# Shaping a minibinder against a bacterial DUF4160 protein

The target was a DUF4160 domain-containing protein from bacteria.

Target sequence: MPTVLQKQGWRLFFYYNERNEPPHIHAQKGDVDCKFWLIAPRFEIEEAYGYNLSPKDRRAVRQIIFENFDYLISEYRRIHKGNDP

Starting minibinder: NKQKEKEKGLSPEEEEKIYEQTMKILNERIEDYKKNVKDDDDEEKKDEMLIWAYGLATYLAKRKLRKEGLDDDPVLVYKLTNIIFREILKLMQ

Predicted structure:
Amino acid sequence: MPTVLQKQGWRLFFYYNERNEPPHIHAQKGDVDCKFWLIAPRFEIEEAYGYNLSPKDRRAVRQIIFENFDYLISEYRRIHKGNDP
Amino acid sequence: NKQKEKEKGLSPEEEEKIYEQTMKILNERIEDYKKNVKDDDDEEKKDEMLIWAYGLATYLAKRKLRKEGLDDDPVLVYKLTNIIFREILKLMQ
Repeated sequence: MPTVLQKQGWRLFFYYNERNEPPHIHAQKGDVDCKFWLIAPRFEIEEAYGYNLSPKDRRAVRQIIFENFDYLISEYRRIHKGNDP
Repeated sequence: NKQKEKEKGLSPEEEEKIYEQTMKILNERIEDYKKNVKDDDDEEKKDEMLIWAYGLATYLAKRKLRKEGLDDDPVLVYKLTNIIFREILKLMQ
């Protein structure tokens, strides 16, 4: 599981076995476990799921995702291309 | 190949198309925000808009700086982000 960003206790990462899915990001902090679809054409995210995801933690992780949006999209595409970077 | 990737950006037409699309997204989101913020219970909507807007400002700042090879300078990114964010705030009023 490549970690692409660690910030404010959050670990943002991808699973290798999800390469056929649309762009997304997984995030974990403690027992919080969530996934967001990254909707690049509209600069938007959609929550796929959120376990133990309080409103405060949802705000925090959404802020991190939006502030790093271009980087996360870029890393998703690089890791899931199947080619050398 | 690093140098090749640095020098090989999107064409000017591709960059302008991305910019136009981004401005359309921004304008549509601002119009939606103005329509919905007039409700009394909109504090969460305002907060979500601010998070989104700051993220979009960061995106625009990084794209502009990348064209000049300056997007690795966090101080420049921060400064330009805040300039863009303040302009977005003016449009939200």

All structures and outcomes here were computed rather than measured, so they are plausible predictions that remain unverified.

## The first helix and the patch around target Arg59

The first mutant, with phenylalanine in place of the binder's Glu7, scored about level with the starting design. Neither side chain made a lasting contact with the target from this spot in helix 1, so the aromatic ring apparently had nothing to add. The starting sequence remained the working design.

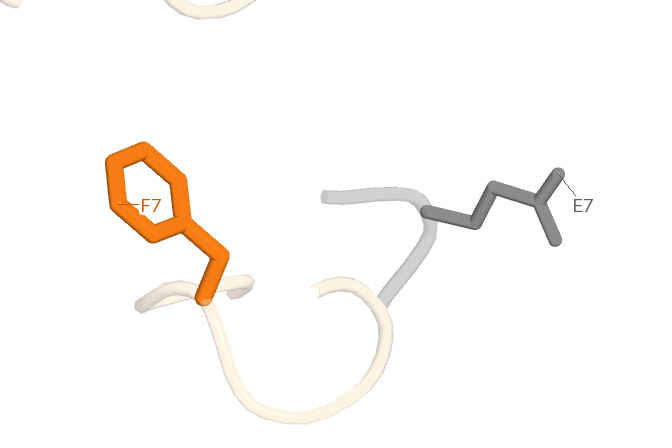
Phenylalanine (orange) in place of Glu7 (gray), with the old binder overlaid on the new pose and no target residue (blue in other close-ups) near enough to draw. Dashes in these pictures mark polar contacts in a single prediction; some don't hold up in repeat predictions, and the text doesn't count them.

Methionine in place of Glu48, in the binder's helix 3, was expected to reduce affinity and was set aside. The glutamate had no stable partner, whereas methionine lay against the target's Arg59 and Arg62. A negative charge near those arginines may have been worth more than the added packing.

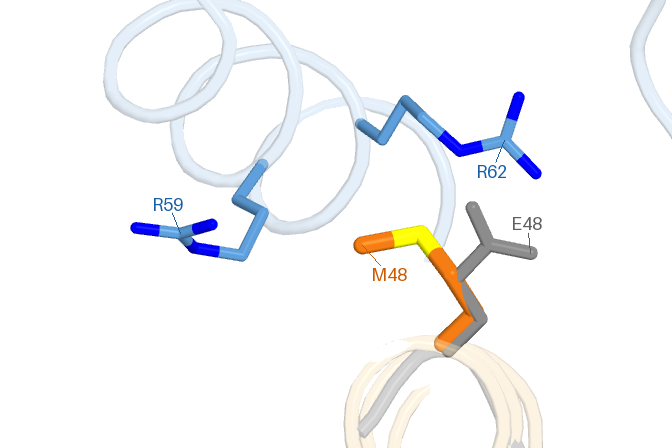
Methionine in place of Glu48, with target Arg59 and Arg62.

Arginine in place of the binder's Ile51 brought a large predicted loss. From helix 3, the isoleucine had rested against the target's Arg59 and Gln63, but the mutant could not be placed reliably on the target. A long, positive side chain probably fitted poorly so close to another arginine, and Ile51 stayed.

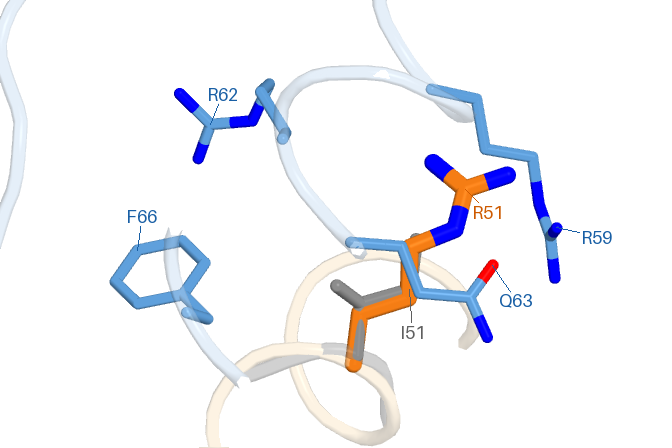
Arginine in place of Ile51, overlaid on the earlier pose with target Arg59, Arg62, Gln63 and Phe66.

## The face of helix 3 and its neighbor, helix 2

A mutant with arginine in place of Tyr54 and lysine in place of Arg66, both in helix 3, scored below the working design and was dropped. Tyrosine had packed against the target's Glu67, which the new arginine only grazed despite its complementary charge. Lysine kept the positive charge of Arg66 but lost its salt bridge to the target's Asp70, perhaps for lack of reach. Either substitution could have caused the decline.

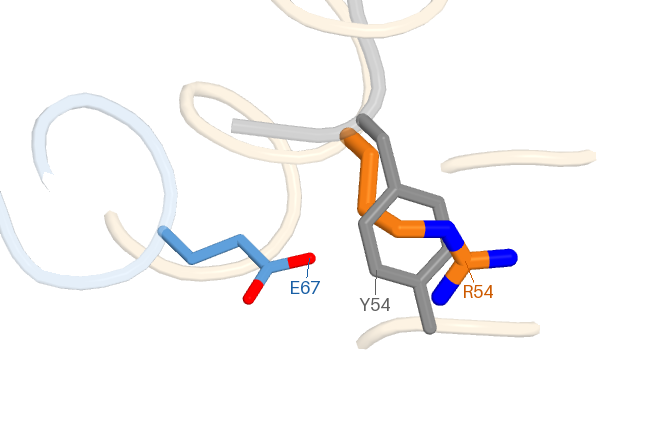
Arginine in place of Tyr54, with target Glu67.

With histidine in place of Ile51, the binder was predicted to bind much more weakly. Isoleucine's packing against the target's Arg59 and Gln63 gave way to an uncertain binding arrangement, and the substitution was discarded. Histidine is mostly uncharged at neutral pH, which suggests that shape or polarity mattered here beyond any charge repulsion.

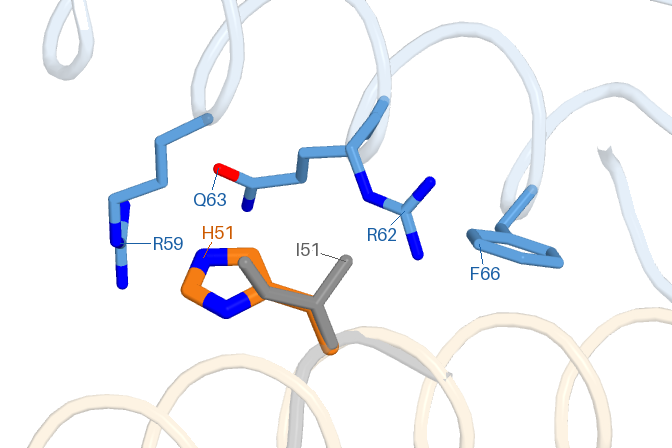
Histidine in place of Ile51, overlaid on the earlier pose with target Arg59, Arg62, Gln63 and Phe66.

Serine in place of Arg29, together with proline in place of Leu56, scored far below the working design and was not kept. In helix 2, Arg29 had formed a salt bridge with the target's Glu44, while Leu56 in helix 3 had leaned on the target's Phe43. No dependable complex emerged for the mutant. Serine cannot form a salt bridge and proline tends to break helices, so both were plausible causes.

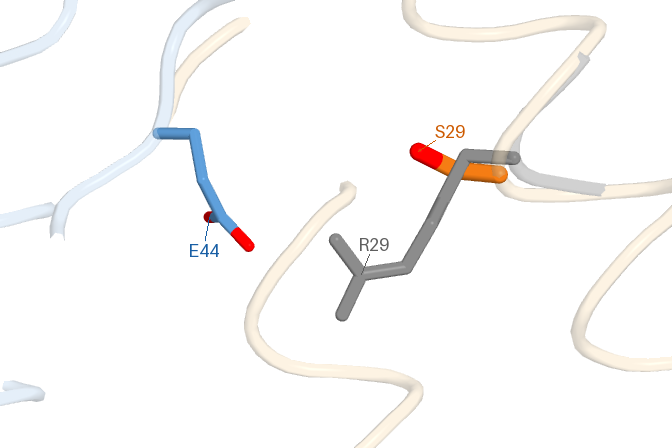
Serine in place of Arg29, overlaid on the earlier pose with target Glu44.

Lysine in place of the binder's Ile51 was expected to reduce affinity sharply, leaving the working design unchanged. Once again, the model found no convincing way to seat the binder. Arginine, histidine and lysine are all more polar than isoleucine, and their shared result suggests that the carbon portions of the target's Arg59 and Gln63 were better covered by a compact, nonpolar side chain.

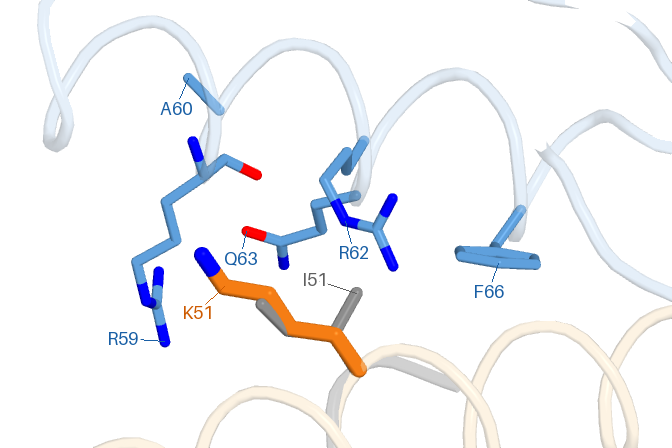
Lysine in place of Ile51, overlaid on the earlier pose with target Arg59, Ala60, Arg62, Gln63 and Phe66.

Aspartate in place of Gly55 and arginine in place of Tyr59, a turn apart on helix 3, gave a large predicted loss. The glycine had lightly brushed the target's Phe43, Phe66 and Glu67, and the tyrosine had lain against the target's Phe43 and Asp70. The mutant's position was too uncertain to assign contacts. Aspartate may have crowded a tight space near an acidic residue, or the aromatic ring may have been missed. Neither substitution went forward.

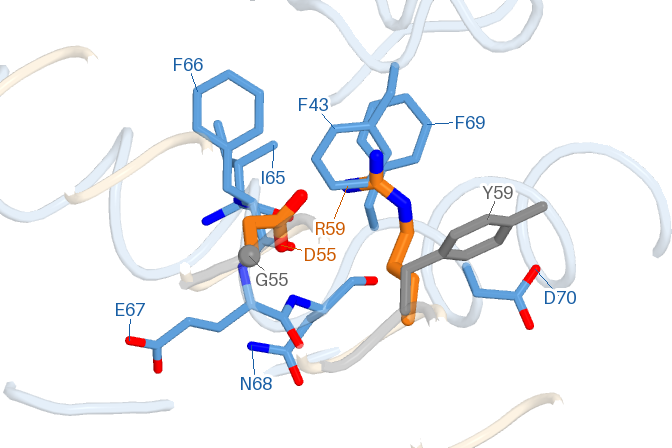
Aspartate in place of Gly55 and arginine in place of Tyr59, overlaid on the earlier pose with target residues including Phe43, Phe66, Glu67 and Asp70.

## The bridge to target Glu44 and the binder's N-terminus

Glutamine in place of Lys2, paired with lysine in place of Arg29, was expected to enhance affinity, and this mutant became the working design. Position 2 in helix 1 had no persistent target contact before or after. At position 29, lysine preserved the salt bridge to the target's Glu44, so either positive side chain could pair with that acid. The contacts did not explain the gain or show which substitution supplied it.

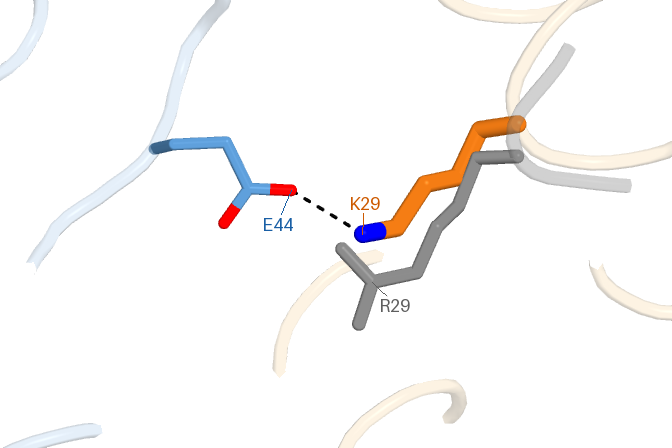
Lysine in place of Arg29, with target Glu44.

Serine in place of the binder's Lys6 left predicted affinity essentially unchanged and was not adopted. Neither residue engaged the target consistently. Like the result at position 7, this fitted a first helix with little direct part in the interface.

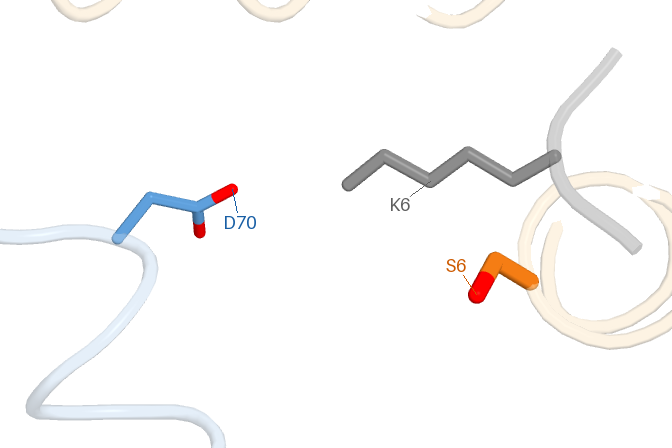
Serine in place of Lys6, with target Asp70.

## Beside target Phe43 and Glu67

Methionine in place of Leu56 and alanine in place of Val75 produced a predicted gain, and both joined the working design. Methionine sat against the target's Phe43 as leucine had, while position 75 in helix 4 had no regular partner on the target in either form. A flexible, sulfur-containing side chain can settle well against an aromatic ring, but neither substitution was tried alone, so the credit could not be assigned.

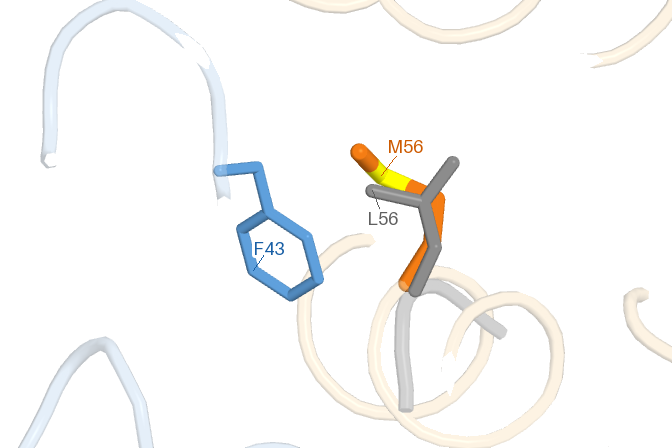
Methionine in place of Leu56, with target Phe43.

With valine in place of Thr58, the binder was predicted to bind more tightly, and the substitution was carried forward. Both residues only skimmed the target's Glu67, so the contacts offered no explanation. Valine is close to threonine in shape but has a methyl group where threonine has a hydroxyl, which may have suited helix 3 or its packing within the binder.

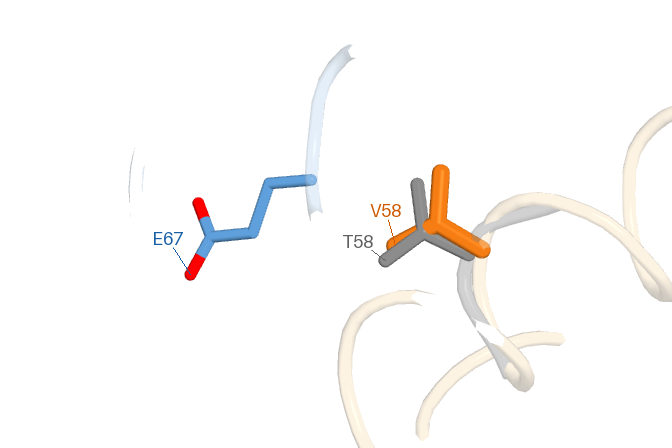
Valine in place of Thr58, with target Glu67.

## The rim and the aromatic center

Serine in place of Lys6, combined with methionine in place of Glu48, scored far below the working design and was rejected. Neither original residue had a firm hold on the target, yet the mutant had no trustworthy placement. Singly, on earlier designs, the serine had been neutral and the methionine had given a predicted loss. That casts suspicion on the loss of the binder's Glu48, although the contacts did not account for the steeper drop here.

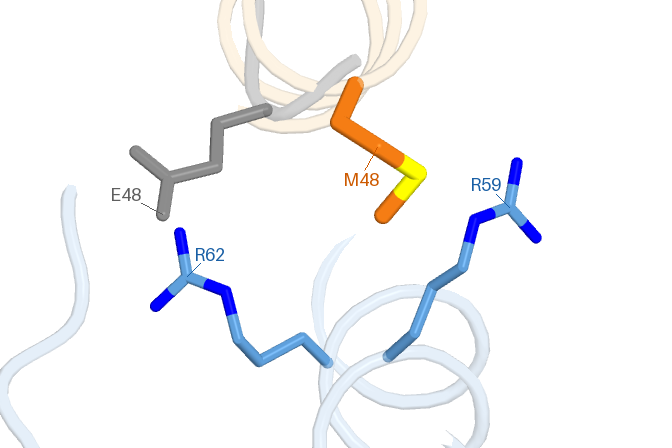
Methionine in place of Glu48, overlaid on the earlier pose with target Arg59 and Arg62.

Leucine in place of Gly55 and serine in place of Arg66 were together expected to reduce affinity greatly, and neither was retained. The model could not settle on how this mutant would bind. Leucine probably needed more room than glycine had beside the target's Phe43, Phe66 and Glu67, and serine could not replace the salt bridge to the target's Asp70. Their separate effects remained unknown.

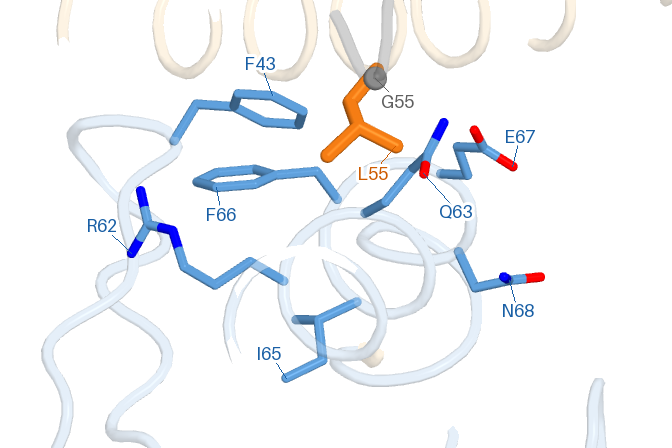
Leucine in place of Gly55, overlaid on the earlier pose with target residues including Phe43, Gln63, Phe66 and Glu67.

A binder with lysine in place of both Pro12 and Trp52 was predicted to bind far more weakly, so the working design stood. Pro12 in helix 2 had no sustained target contact. Trp52 in helix 3, however, had nestled against the target's Phe43 and Phe66 and hydrogen-bonded to the backbone of Phe43. The mutant yielded no reliable complex. Losing the indole, a broad ring system with its own hydrogen-bond donor, was the likelier cause, though it was not tested separately.

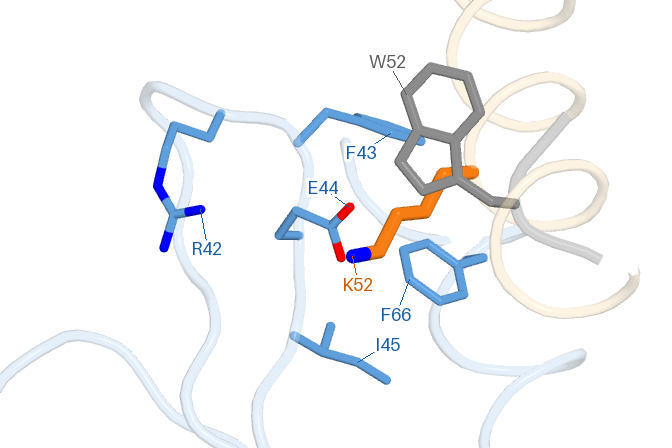
Lysine in place of Trp52, overlaid on the earlier pose with target Arg42, Phe43, Glu44, Ile45 and Phe66.

Lysine in place of Gly55, along with valine in place of Met56, led to a predicted loss and was not taken up. The binder adopted a different pose. Where glycine had lightly touched the target's Phe43, Phe66 and Glu67, lysine lay against the target's Glu44 and formed a salt bridge with it. Valine lost methionine's contact with the target's Phe43. The new ion pair apparently could not make up for the altered fit.

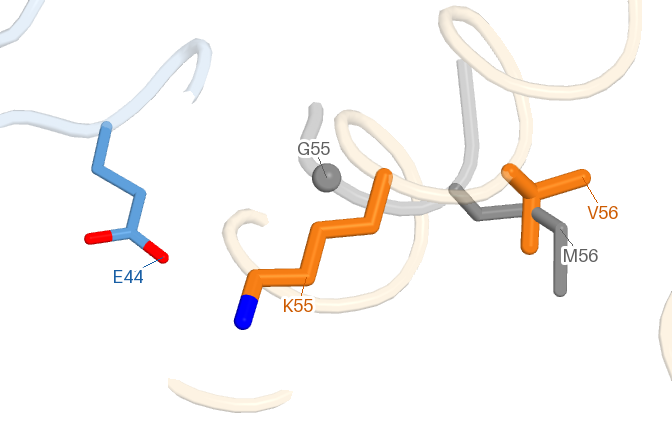
Lysine in place of Gly55 and valine in place of Met56, with target Glu44 and the old binder overlaid on the new pose.

## The interface as a whole

The best design scored far above the starting one. It carried glutamine in place of Lys2, lysine in place of Arg29, methionine in place of Leu56, valine in place of Thr58 and alanine in place of Val75.

Final sequence: NQQKEKEKGLSPEEEEKIYEQTMKILNEKIEDYKKNVKDDDDEEKKDEMLIWAYGMAVYLAKRKLRKEGLDDDPALVYKLTNIIFREILKLMQ

Its confidently modelled interface preserved most of the original contacts. The binder's Arg63, though never substituted, now formed a salt bridge with the target's Asp70, while the starting hydrogen bond from the binder's Gln21 to the backbone of the target's Pro41 no longer appeared.

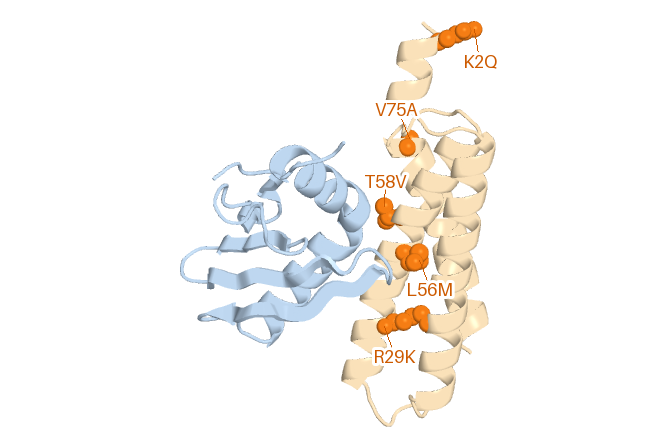
The whole final complex, with the target in pale blue, the binder in pale orange and the side chains that differ from the start as orange spheres.

Against this target, the predictions favored a largely nonpolar face on the binder's helix 3. Trp52 met the target's Phe43 and Phe66, with Tyr59 and a hydrophobic residue at position 56, methionine in the best design, also covering Phe43. The binder's Ile51 lay against the target's Arg59 and Gln63. Beside the target's Glu67, the binder kept an aromatic Tyr54 and did better with valine than threonine at position 58.

Around that face, the predictions favored complementary charges on the binder: Lys29 for target Glu44, Asp47 for target Arg59, and Arg63 and Arg66 for target Asp70. They argued most directly against basic or polar residues at binder position 51 and against trading Glu48 for methionine. From paired substitutions only, they also cautioned against enlarging the binder's Gly55, putting proline or valine at position 56, shortening Arg66 or swapping the interface's aromatic rings for positive charges.